Our target is the HK97-gp10 family putative phage morphogenesis protein from Senegalimassilia anaerobia, or possibly one domain of it: MTVIVNEDNSDEWGRLFESSLRRALEEVGQVAEGYAKRLCPVDTGRLRNSITHVTGYGAKAVYIGTNVEYARYVEMGTSRHKEQPYLRPAAQNHIGQYRAIIENELRNG

We start from this 71-residue minibinder: PPSPEEEARYLEAFAEKTGFDGPPSEIDLGFIYVDEDGNLWSGSEEDAPEDALRFSLDLPEADIERLRALQ

The site centres on an exposed target strand, running from Ala61 to Thr66, which pairs with the binder's first strand. The binder's first helix lies over the neighbouring sheet, while its other strands and last helix meet the target's helices, from Ile95 to Leu106 and around Phe17. Every structure and outcome here is a computed prediction, with nothing measured in a laboratory. We compare each variant with the parent, the best design so far.

For the variant with valine in place of Leu29, the predicted strength of binding persists. In the binder's first strand, leucine rests against the target's Tyr63; valine keeps that contact and adds Ile64. Either hydrophobic side chain seems adequate, and the parent stays.

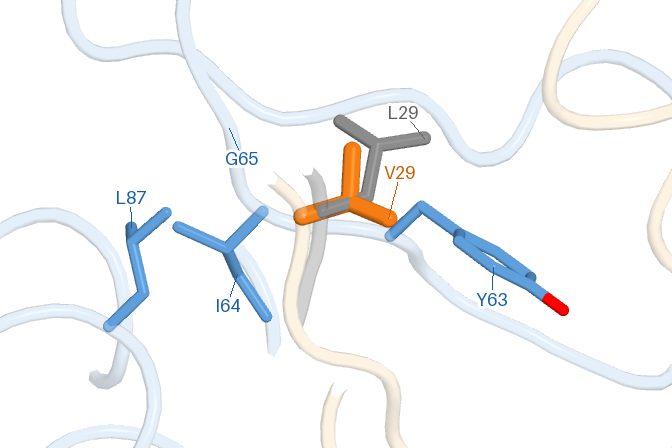
Valine in place of Leu29 near the target's Tyr63 and Ile64, with the old side chain gray, the new one orange and target residues blue. The close-ups each come from a single predicted structure, whose polar contacts are dashed; some don't hold up in repeat predictions, and the text doesn't count them.

The variant with glutamate in place of Asp51 brings no predicted gain and no loss. This loop residue goes from grazing the target's Gln92 to hydrogen bonding with it through backbone. The charge is unchanged, the extra length apparently offers little, and we keep aspartate.

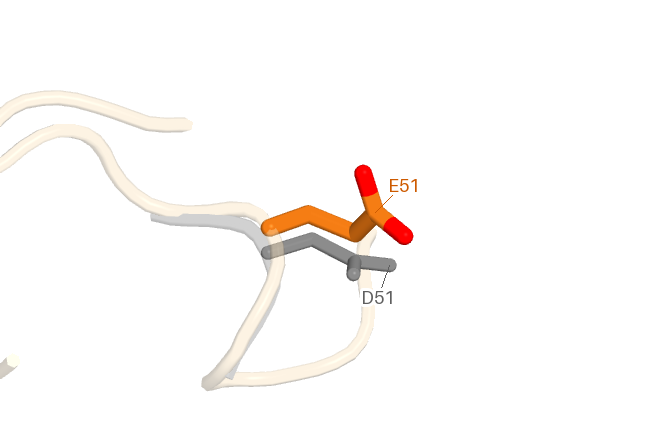
Glutamate in place of Asp51, with no target residue close enough to draw.

Next we evaluate threonine in place of Asp28. This binder is predicted to bind more strongly than the parent. In the first strand, aspartate lies against the target's Arg72 and Leu87, close to the like charge of Glu75. Threonine keeps the Leu87 contact and gains a backbone hydrogen bond with the target's Thr66. Removing repulsion and extending the strand pairing are both plausible reasons. This becomes the parent.

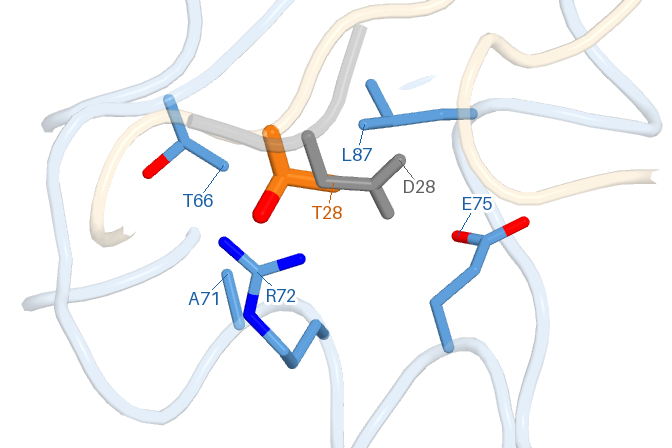
Threonine in place of Asp28, with the target's Thr66, Arg72, Glu75 and Leu87.

With tyrosine in place of Leu29 and leucine in place of Asp63, predicted binding holds steady. Tyrosine meets the target's Tyr63, as leucine does. In the binder's last helix, the new leucine keeps the contact with the target's Phe17 and reaches Leu106. That looks a good hydrophobic match, but the pair yields no net benefit and is set aside.

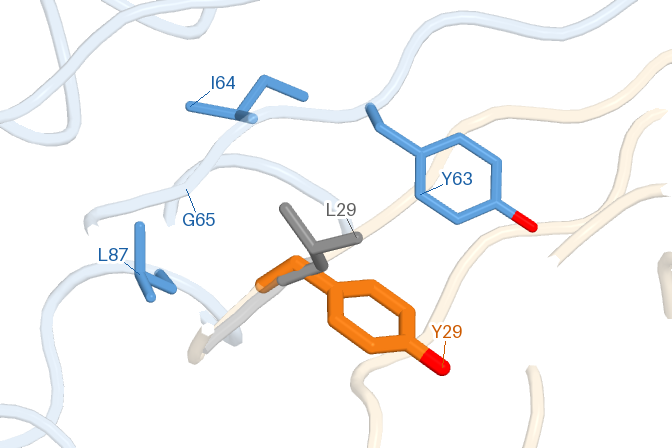
Tyrosine in place of Leu29, near the target's Tyr63 and Ile64.

The variant with lysine in place of Leu59 is one to drop: it is predicted to bind far worse. Leucine, in the loop before the last helix, nestles against the target's Leu106, whereas lysine finds no stable partner. A charged tip probably suits this greasy spot poorly. Farther off, the binder's Glu46 loses its salt bridge with the target's Arg72.

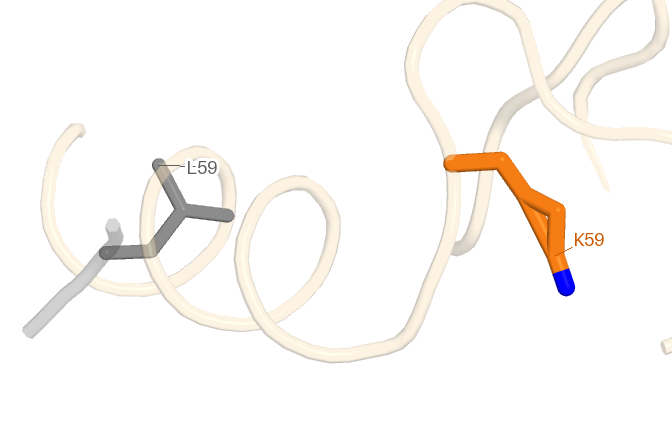
Lysine in place of Leu59, with the old binder laid onto the new pose and no target residue close enough to draw.

Now take valine in place of Ile32. This binder is expected to bind as strongly as the parent. Isoleucine points from the first strand toward the target's Val28, Val62, Ala91 and Tyr98. The shorter valine retains Val28, Tyr98 and the backbone bond to Val62, which appears to be enough. Isoleucine stays.

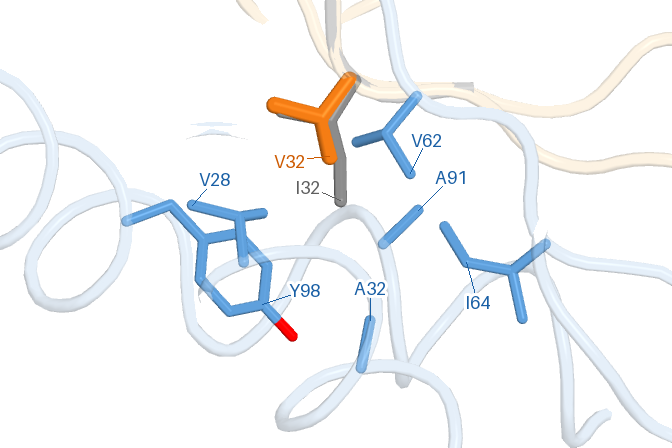
Valine in place of Ile32, among the target's Val28, Val62, Ala91 and Tyr98.

For the variant with leucine in place of Thr18 and threonine in place of Phe20, the predicted strength of binding shrinks. At the end of the first helix, leucine trades a hydrogen bond to the target's Asn67 for packing against Thr52, Thr66 and Asn67. In the following loop, threonine loses the contact phenylalanine makes with that same asparagine. Either loss could be responsible, and we keep neither edit.

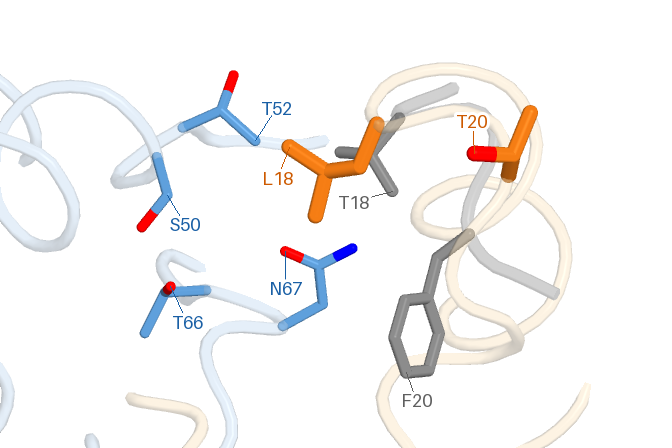
Leucine in place of Thr18 and threonine in place of Phe20, near the target's Thr52, Thr66 and Asn67.

The variant with lysine in place of Tyr33 and phenylalanine in place of Leu40 is modelled to bind far worse, so we drop it. In the first strand, lysine keeps tyrosine's contact with the target's Ala61 but loses Lys60, whose charge it shares. In the second, phenylalanine still meets the target's Ile95, Tyr98 and Ile102, but loses Arg99. Repulsion or an ill-fitting ring might explain this; we cannot separate them.

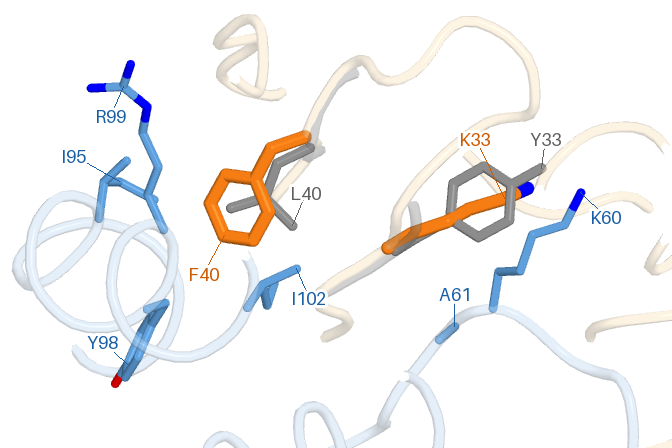
Lysine in place of Tyr33 and phenylalanine in place of Leu40, with the target's Lys60, Ala61, Ile95, Tyr98, Arg99 and Ile102.

We turn to serine in place of Thr28, and predicted binding matches the parent's. Serine gives up the contact with the target's Leu87 but preserves the backbone bond to Thr66. This suggests that threonine's advantage over aspartate lies in neutrality and strand pairing more than in its methyl group. We retain threonine.

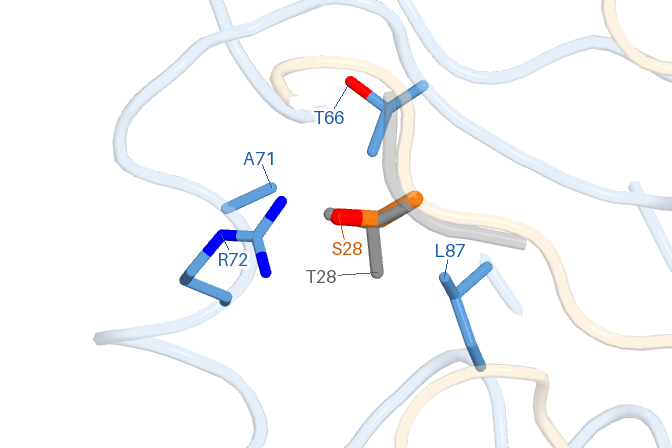
Serine in place of Thr28, near the target's Thr66 and Leu87.

With leucine in place of Pro2 and glutamate in place of Lys17, the computed strength of binding persists. At the binder's amino terminus, leucine adds the target's Lys60 and Ala61 to proline's contact with Tyr63. In the first helix, glutamate exchanges hydrogen bonds to the target's Thr52 and His53 for contact with Val54. The effects may cancel or both be small, and the parent stands.

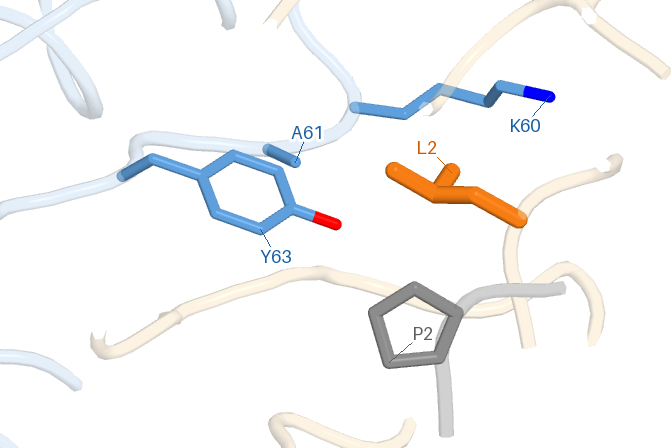
Leucine in place of Pro2, beside the target's Lys60, Ala61 and Tyr63.

The variant with glutamine in place of Glu26 and leucine in place of Asp63 is a keeper, predicted to bind better. In the loop before the first strand, glutamine still touches the target's Glu69, now without a like charge, and hydrogen bonds to the backbone of Asn67. Leucine again adds the target's Leu106 to Phe17, and the binder's nearby Leu57 and Leu59 pick up the target's Glu103. Both edits make chemical sense, though neither is tested alone, and both enter the new parent.

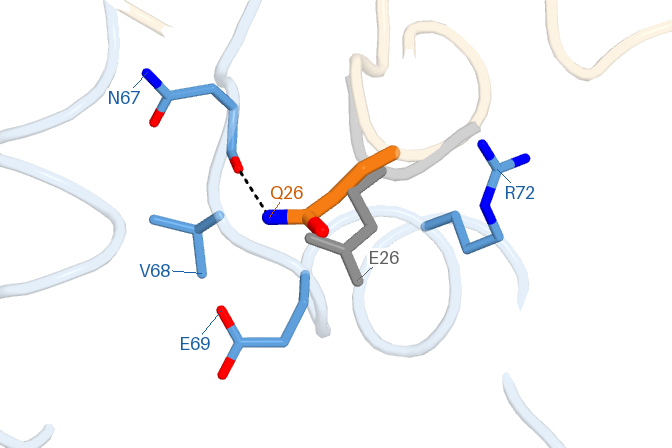
Glutamine in place of Glu26, with the target's Asn67 and Glu69.

Consider alanine in place of Gly30. This binder is predicted to bind as strongly as the parent. The first strand keeps its backbone bond to the target's Ile64, and the added methyl touches Ile64 and Leu87. There seems to be room for it but no clear reward, so glycine stays.

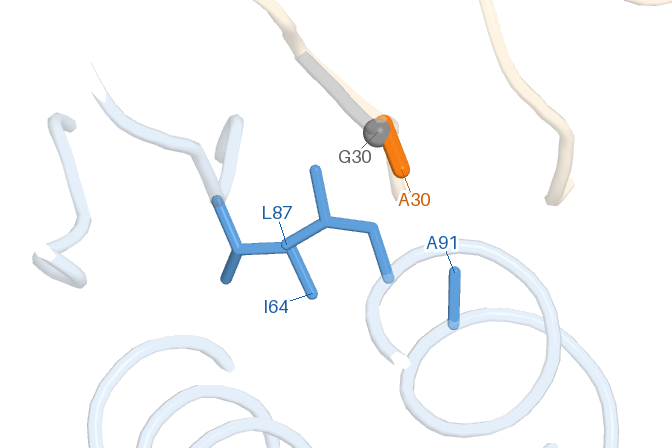
Alanine in place of Gly30, near the target's Ile64 and Leu87.

For valine in place of Ser42, the predicted strength of binding is unchanged. From the second strand, serine hydrogen bonds with the target's Ala91 and Gln92. Valine loses those bonds but lies against both residues and Ile95. Packing may compensate for the polar contacts, and we keep serine.

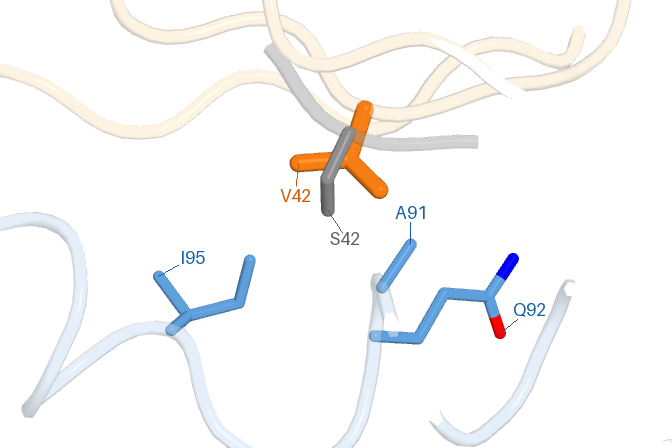
Valine in place of Ser42, with the target's Ala91, Gln92 and Ile95.

The variant with serine in place of Leu59 is predicted to bind far worse and is discarded. Leucine's contacts with the target's Glu103 and Leu106 vanish, with nothing lasting to replace them. Since a small neutral residue fares as badly as lysine, the likely common cause is the missing hydrophobic side chain.

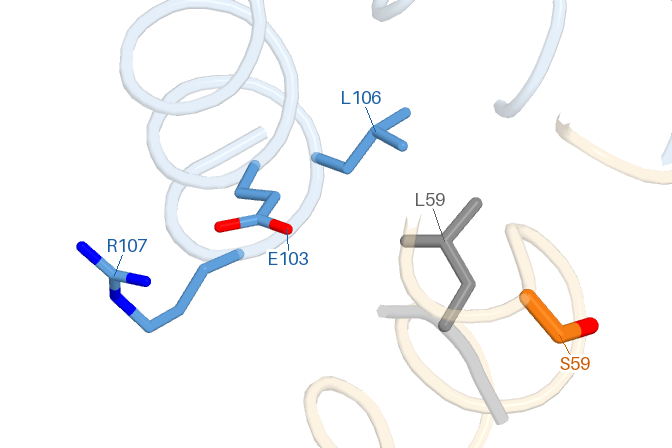
Serine in place of Leu59, near the target's Glu103, Leu106 and Arg107.

Here is tyrosine in place of Phe31, with expected binding level with the parent's. Either ring sits in the first strand against the target's Tyr63. The hydroxyl finds no hydrogen bond on the target, which may be why it adds nothing. Phenylalanine remains.

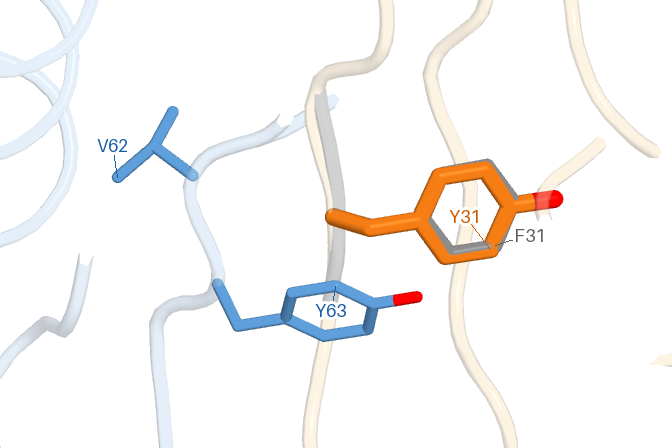
Tyrosine in place of Phe31, beside the target's Val62 and Tyr63.

With threonine in place of Asp47, the predicted strength of binding falls. This loop aspartate forms a salt bridge with the target's Arg88, while threonine only brushes Arg88 and Gln92. The lost charge pairing is the likely cost, even though the binder's Glu45 gains a bridge to the target's Arg72. We keep aspartate.

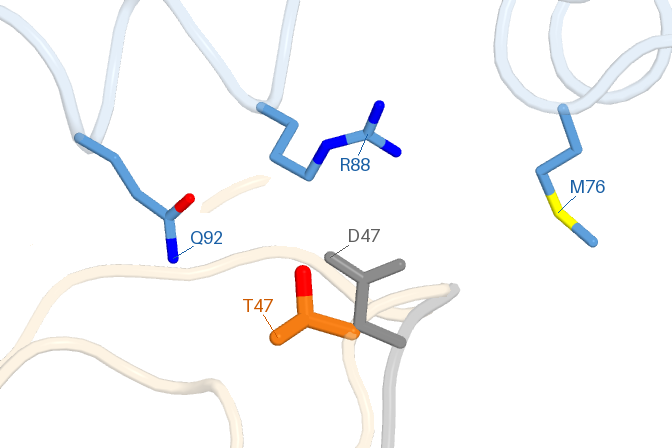
Threonine in place of Asp47, near the target's Arg88 and Gln92.

The variant with glutamate in place of Gln26 and alanine in place of Gly30 gives no computed gain or loss. Glutamate still touches the target's Glu69 but forfeits the bond to Asn67, and alanine again meets Ile64 and Leu87. Since alanine alone makes no clear difference, glutamine may be dispensable. That hints at the binder's Leu63 behind the earlier gain, although it brings none when paired with Tyr29. The parent stays.

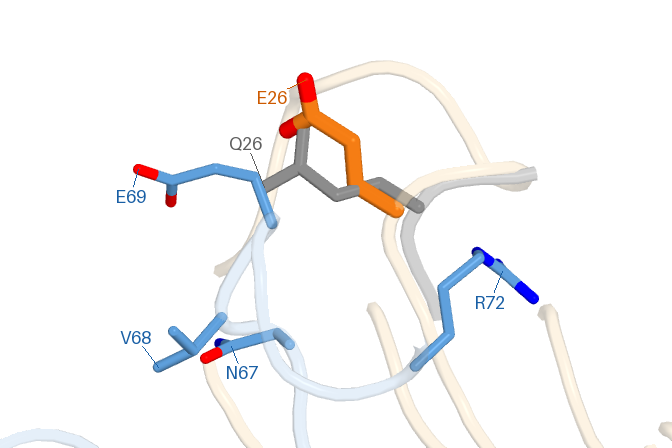
Glutamate in place of Gln26, near the target's Asn67 and Glu69.

The best design therefore carries Gln26, Thr28 and Leu63. It has a confidently modelled interface and is predicted to bind far better than the start: PPSPEEEARYLEAFAEKTGFDGPPSQITLGFIYVDEDGNLWSGSEEDAPEDALRFSLDLPEALIERLRALQ

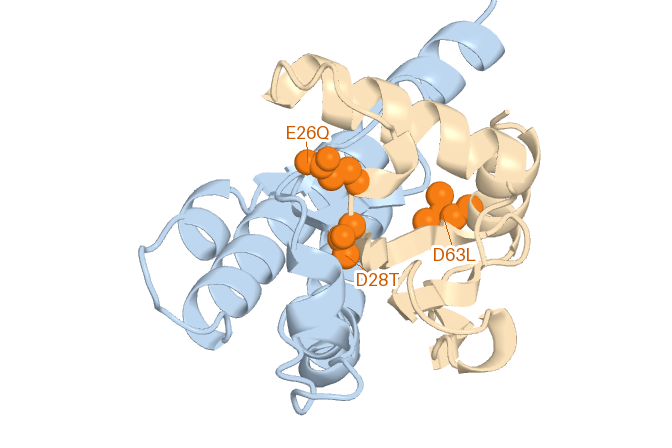
The final complex, with the target pale blue, the binder pale orange and side chains that differ from the start as orange spheres.

So what does this target want? The predictions favor a binder strand paired with the target from Lys60 to Thr66, with a small neutral residue at binder position 28 instead of an acid beside the target's Glu75. They favor leucine at 59 against the target's Leu106, possibly helped by leucine at 63, and an acid at 47 facing the target's Arg88. There is latitude at binder positions 29 to 32 and 42, where the conservative or hydrophobic replacements tried change little.

Above all, the predictions argue against a polar or charged residue at 59. They also disfavor replacing the binder's Thr18 and Phe20 together, beside the target's Asn67, or its Tyr33 and Leu40 together, against the target's Lys60 and the hydrophobic face of Ile95, Tyr98 and Ile102.